Nanobody design against a Motiliproteus glutathione S-transferase N-terminal domain-containing protein

Target sequence: MKSVRRALGLGVSVLETLVPRNRKRTLKGLSLYHYPACPYCLRVRFAMHRLGVAVECRDIDRRRRWREQLEGEGGKVQVPCLRIAGGDGDVWLYESAAIVDYLQARAREEGR

Starting nanobody, numbered sequentially along the chain: EVQLVESGGGLVQAGGSLRLSCVASGIDIESYLMAWYRQPPGNERDWVATIYRSSISYADSVKGRFTVSRDNAKNTLYLQMNSLEPEDTATYYCWDDKRKIWGQGTLVTVSS

Structure prediction before any mutation:
């Protein structure tokens, strides 16, 4: 039987590889404005994980330009906010429940 | 075939009000993300407002003055514009996110 130290090392390694980044489908034309500790943003990110999808995430606390775009183009500094590629200009969608519903509809359409 | 037909544009004095309509056919506006855009003369088309489910979002430049609503029985999207300013002069378009289409637009001219 292998040592406890080796078993713990394998357990930690398995946990690190269980982050399923490579299994998610990226939904094109979408960007999520968020910060990692925001509870409503986490609701959206958990939904993305459940749906097996990913979008570009823009952390408004790490990059000043994301906060400036959200305020100037989206209309207010409030997260989560989903920026959706439109015709000539992008569409901005606030409210975590609406964002989750939109992502679910997009995942169903693009996954099939 | 999906069609969007905007109406209600015209000439109005600064400080006045105007209500735009977007009648949709071939699509159920209740089920999809709809938006208003505007294109000022000689400029690019700018996002104005989004409606999806119960979520409504506005660009900062129109917040507090413009109100989006819809009448699902008439399959019609509305934009109520109050406290109009000369900078609101533009062709206004409604947008269907699902099909990535606009209507023909309706011209609003706000005189000083």
């Amino acid at each position: 039987m292998k040592s406890v130290r080796r078993a713990l090392g394998l357990g930690v390694s398995v946990l690190e590889t269980l982050v399923p980044r490579n299994r998610k489908r990226t939904l094109k034309g979408l960007s999520l404005y968020h910060y990692p500790a925001c509870p409503y943003c986490l609701r959206v990110r958990f939904a993305m994980h459940r749906l097996g999808v990913a979008v570009e995430c823009r952390d408004i606390d790490r990059r000043r330009r994301w906060r400036e775009q959200l305020e100037g183009e989206g209309g207010k500094v409030q997260v989560p906010c989903l920026r959706i590629a439109g015709g000539d200009g992008d569409v901005w969608l606030y409210e975590s429940a609406a964002i989750v519903d939109y992502l679910q509809a997009r995942a169903r359409e693009e996954g099939r | 075939e999906v069609q969007l037909v905007e109406s209600g544009g015209g000439l109005v004095q600064a400080g006045g009000s105007l209500r735009l309509s977007c009648v949709a056919s071939g699509i159920d506006i209740e089920s999809y993300l709809m938006a208003w855009y505007r294109q000022p003369p000689g400029n690019e088309r700018d996002w104005v407002a989004t409606i999806y489910r119960s979520s409504i979002s506005y660009a900062d430049s129109v917040k507090g003055r413009f109100t989006v609503s819809r009448d699902n029985a008439k399959n019609t999207l509305y934009l109520q514009m109050n406290s109009l300013e000369p900078e609101d002069t533009a062709t206004y378009y409604c947008w269907d996110d699902k099909r990535k289409i606009w209507g023909q637009g309706t011209l609003v001219t706000v005189s000083s």

All structures and binding outcomes described here were computed, and none was measured.

Trial 1 made R99T in the nanobody's CDR3, where the arginine had no lasting contact with the target. The predicted effect was positive, and the variant became the template, the running best design on which further substitutions were made. Threonine made no steady contact either, while binder W47 lost its packing against target G74 and binder T50 its hydrogen bond to the W92 backbone. These contacts did not explain the gain.

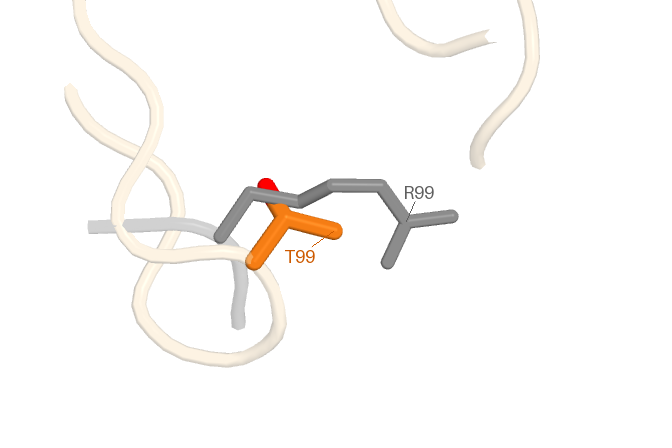
R99T, with no target residue near enough to draw; close-ups show the old side chain in gray, the new in orange and target residues in blue. Here and below, any dashes link polar atoms that lie close in one sampled model; the text follows the consensus of the predictions, so the two can differ.

Trial 2 tested Y52F in CDR2, where the tyrosine lay against target L93 and the helix residues A98, D101 and Y102. Computed binding went down, and the template stayed. Phenylalanine touched the same residues, so the cause was not evident, though a hydroxyl may suit the polar surroundings of D101 better than a bare ring.

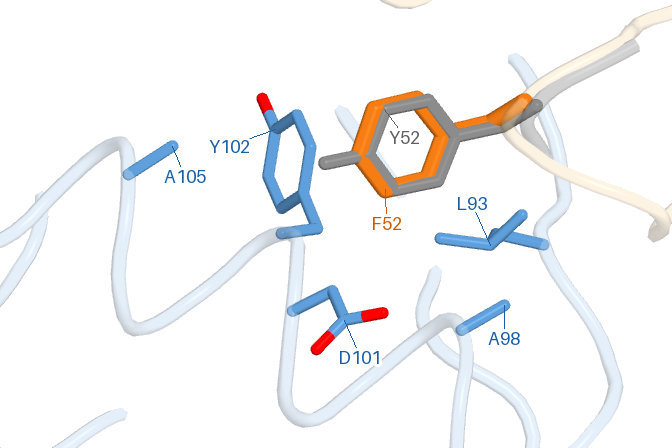
Y52F with target L93, A98, D101, Y102 and A105.

Trial 3 combined Y32F+L33P in CDR1. Y32 only grazed target E109, while L33 rested on target V91 and Y102. The pair was predicted to be severely damaging and was dropped. No reliable binding arrangement emerged. Proline may have distorted the backbone and removed leucine's hydrophobic reach, but its effect could not be separated from that of Y32F.

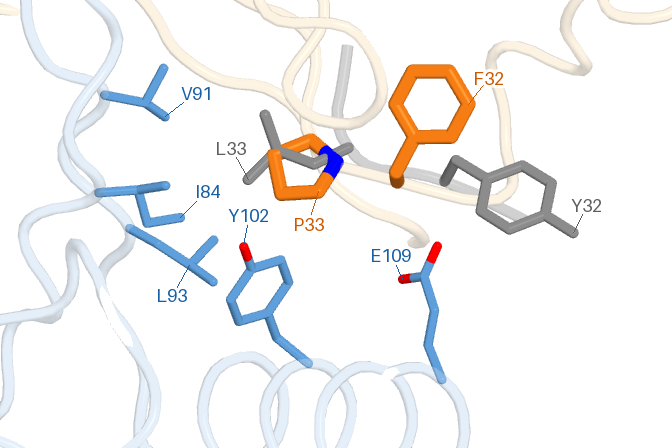
Y32F+L33P with target I84, V91, L93, Y102 and E109.

Trial 4 made L33M+S55G. Besides the leucine on V91 and Y102, this replaced a CDR2 serine that hydrogen-bonded to the target's Y94 backbone and touched E95. Predicted binding was greatly reduced, and the template was unchanged. The complex could not be modelled with confidence. Both a more flexible side chain at 33 and the absence of one at 55 could have loosened the fit.

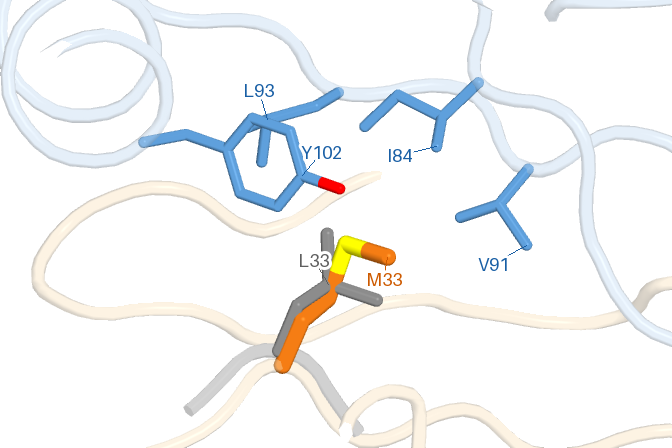
L33M with target I84, V91, L93 and Y102.

Trial 5 paired S57A+K100L. S57, in CDR2, hydrogen-bonded to the target's W92 backbone and lay against Y94, and K100, in CDR3, just reached target A85. The predicted effect was strongly negative, and neither was kept. There was no dependable model of the complex. Alanine cannot make serine's side-chain hydrogen bond, and leucine offers nothing polar to the loop around A85, so either might have been responsible.

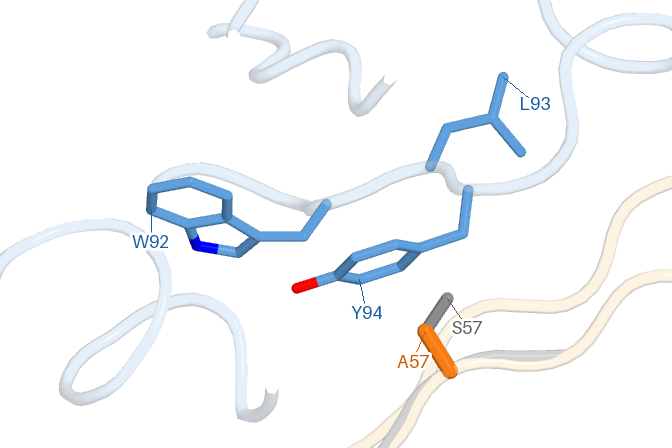
S57A, laid onto the earlier design's pose, with target W92, L93 and Y94.

Trial 6 introduced S55F alone, at the serine that met the target's Y94 backbone and E95. Computed binding fell steeply, and the substitution was discarded. The nanobody was no longer placed with confidence, probably because an aromatic ring needed far more room than this close approach to the target loop allowed.

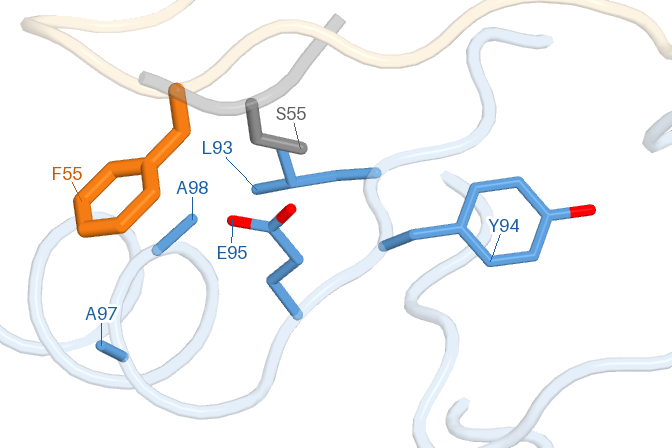
S55F with target L93, Y94, E95, A97 and A98.

Trial 7 made S55A+K100R, replacing that same serine and the lysine that brushed target A85. The pair was predicted to be advantageous and became the template. A55 gave up the hydrogen bond to Y94 but still touched E95, and R100 hydrogen-bonded to the backbone of target A85 and G86. Binder W47 regained its contact with G74, and T50 its bond to W92. Arginine's guanidinium group is well suited to exposed backbone carbonyls, a plausible source of the gain, although neither substitution was tested alone.

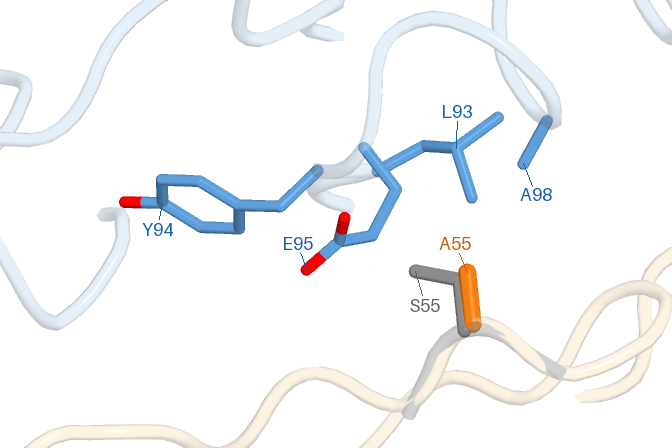
S55A with target L93, Y94, E95 and A98.

Trial 8 tested A55S+S57N. In the template, A55 touched target E95, while S57 hydrogen-bonded to the backbone of W92 and Y94 and rested on Y94. Predicted binding was reduced, so the template stood. S55 recovered its bond to Y94, but N57 kept only the packing. Binder Y37, W47 and T50 also lost contacts with V91, G74 and W92, respectively. The longer asparagine may have been unable to reach the backbone at serine's angle, though the change at 55 may also have contributed.

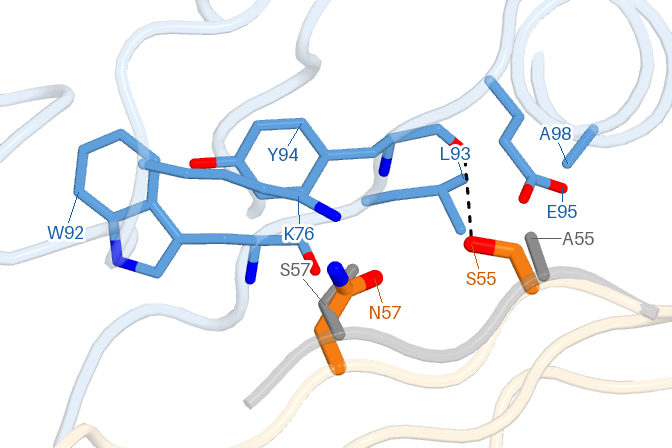
A55S+S57N with target K76, W92, L93, Y94, E95 and A98.

Trial 9 combined T50G+D97V. T50, in CDR2, hydrogen-bonded to the target's W92 backbone, and D97, in CDR3, both hydrogen-bonded to and lay against target Y102. The predicted effect was sharply negative, and the pair was rejected. No credible complex was obtained. Valine cannot accept a hydrogen bond from tyrosine, and glycine may have made the base of CDR2 too flexible, but their shares in the loss were unknown.

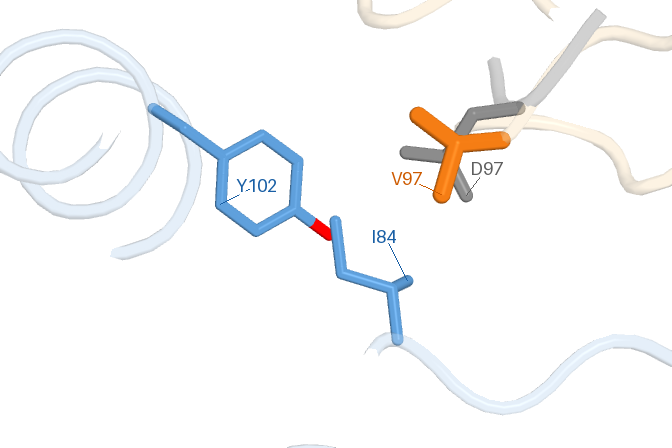
D97V with target I84 and Y102.

Trial 10 made L33V+D97G, at two binder residues that both touched target Y102, the aspartate also through a hydrogen bond. Computed binding went far down, leaving the template in place. The modelled placement was unreliable. Shortening both side chains probably left Y102 without either its hydrophobic or its polar partner.

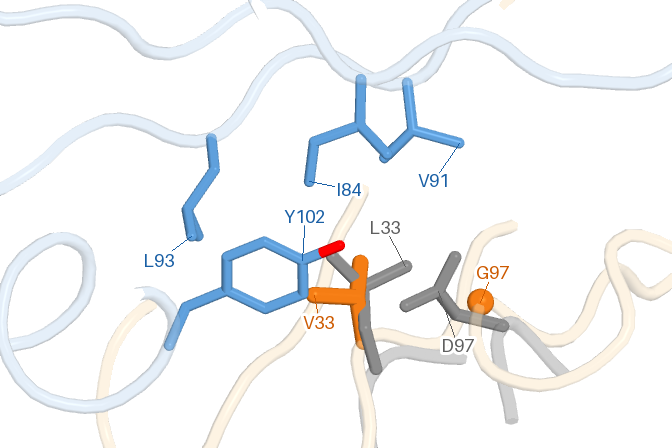
L33V+D97G with target I84, V91, L93 and Y102.

Trial 11 tested A55V, where the alanine sat against target E95. This was predicted to be highly damaging and was not adopted. Valine touched A98 as well as E95, while the framework residue Y37 lost its hydrogen bond to the target's G87 backbone. The branched side chain may have wedged the surfaces out of alignment. Together with S55F, this suggested a tight size limit at 55.

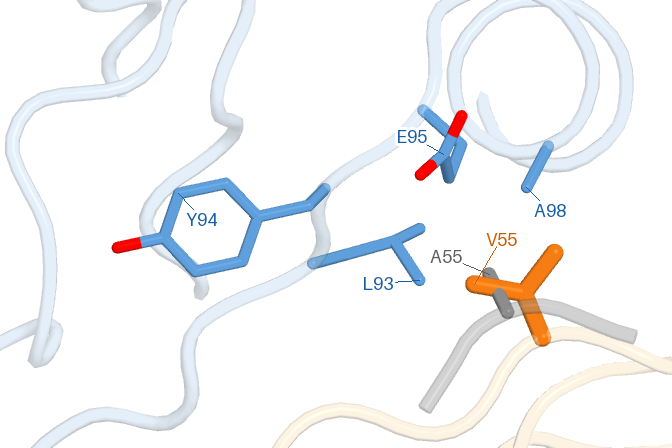
A55V with target L93, Y94, E95 and A98.

Trial 12 made T50A+I56T in CDR2. T50 held its hydrogen bond to the target's W92 backbone, and I56 had no persistent target contact. Predicted binding was improved, and the variant took over as the template. A50 only skimmed V91, T56 stayed clear of the target, and binder Y52 lost a hydrogen bond to D101 that it had in the previous template. The contacts gave no reason for the improvement, but they indicated that the bond from position 50 was dispensable.

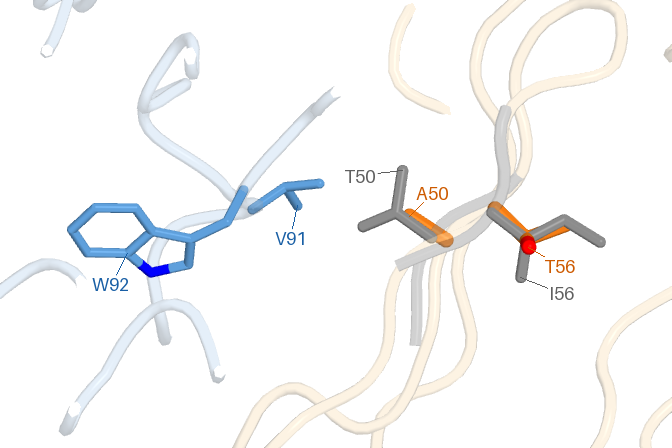
T50A+I56T with target V91 and W92.

Trial 13 paired M34I+K98R. M34, in CDR1, had no steady contact with the target, and K98, in CDR3, formed a salt bridge with target E109. The pair was predicted to be tolerated, with no clear gain, and was not carried forward. I34 remained out of contact, and R98 kept the salt bridge while also lying against E109. Binder Y52 regained its bond to D101, and W102 gained contact with D88. Preserving the positive charge probably mattered more than these additions.

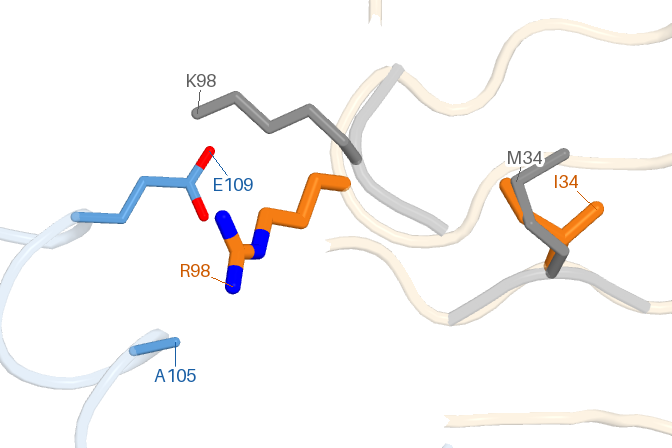
M34I+K98R with target A105 and E109.

Trial 14 tested L33I+Y52F. The leucine touched target V91 and Y102, and the tyrosine L93, A98, D101 and Y102. Computed binding dropped heavily, and the template was retained. The complex had no convincing arrangement. Y52F alone had caused a smaller predicted loss on an earlier template, so isoleucine, which branches closer to the backbone than leucine, may have added a poor fit of its own.

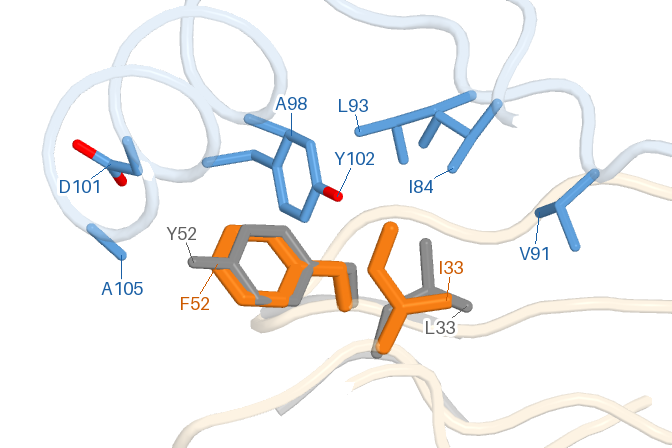
L33I+Y52F with target I84, V91, L93, A98, D101, Y102 and A105.

Trial 15 combined S31T+K98R, changing a CDR1 serine without regular target contact and the lysine paired with target E109. Predicted binding was essentially unchanged, as was the template. T31 did not engage the target, R98 again bridged to and packed against E109, and binder Y52 again bonded to D101. The helical glutamate appeared to accept either basic side chain.

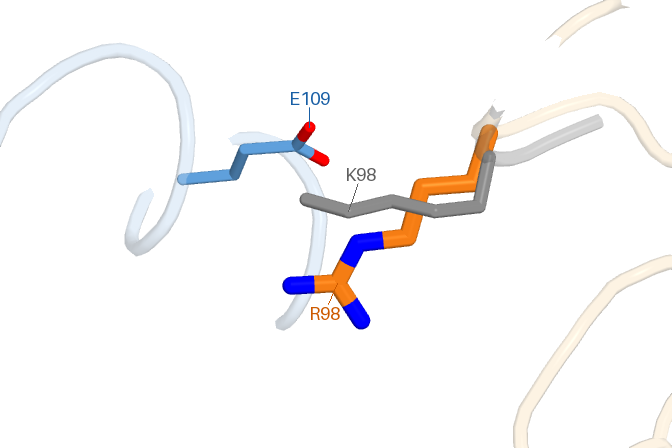
K98R with target E109.

Trial 16 made D28I in CDR1, where the aspartate had no sustained contact with the target. The predicted effect was about neutral, and the substitution was not taken up. Isoleucine made no steady contact either, which probably explained why exchanging a charge for a hydrophobic group mattered so little.

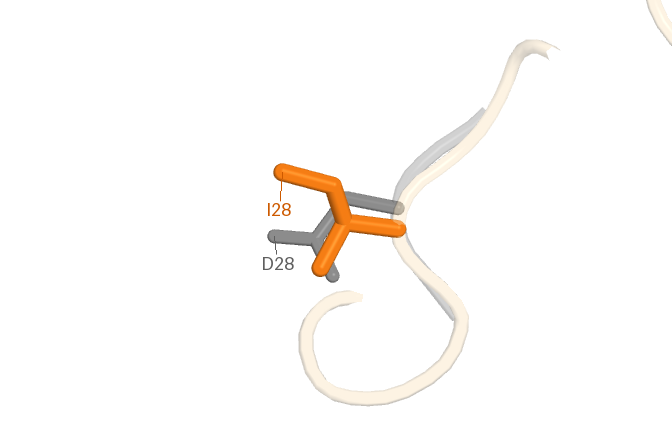
D28I, with no target residue near enough to draw.

The best design was the one from trial 12, carrying T50A+S55A+I56T+R99T+K100R. Its predicted binding was much improved over the start, although the interface was modelled with only moderate confidence.

Final sequence: EVQLVESGGGLVQAGGSLRLSCVASGIDIESYLMAWYRQPPGNERDWVAAIYRSATSYADSVKGRFTVSRDNAKNTLYLQMNSLEPEDTATYYCWDDKTRIWGQGTLVTVSS

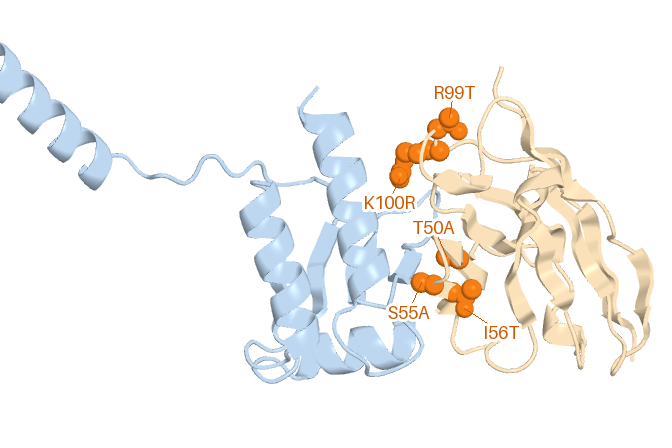
The final complex, with the target in pale blue, the binder in pale orange and the side chains that differ from the start as orange spheres.

Overall, the predictions favored a binder that covered the patch where the target's V91 to L93 strand met the helix bearing A98, D101 and Y102. Binder L33, Y52 and D97 converged on target Y102, offering a hydrophobic side chain, an aromatic ring and a hydrogen-bond acceptor. Every variant that altered one of them had lower predicted binding, although only Y52F was tested alone. Along the target's W92 to E95 stretch, the predictions favored small residues: alanine or serine at binder 55, serine at 57 to bond with the backbone, and alanine at 50 when accompanied by T56.

Around this core, the models paired the target's acidic D88, D101 and E109 with binder R45, R53 and lysine or arginine at 98. The target's A85 to G89 loop took backbone hydrogen bonds from binder R100 and Y37 and aromatic packing from W95 and W102, while binder W47 covered V91 and W92, and K63 bonded to the G75 backbone. Of these binder positions only 98 and 100 were varied, so the others were supported by modelled contacts alone.

The predictions argued most directly against bulky or branched side chains at binder 55 and against removing the Y52 hydroxyl, and, on the evidence of paired substitutions, against replacing L33, S57 or D97. The substitutions tried at 28, 31 and 34 made little predicted difference, and extra contacts did not by themselves mean better predicted binding.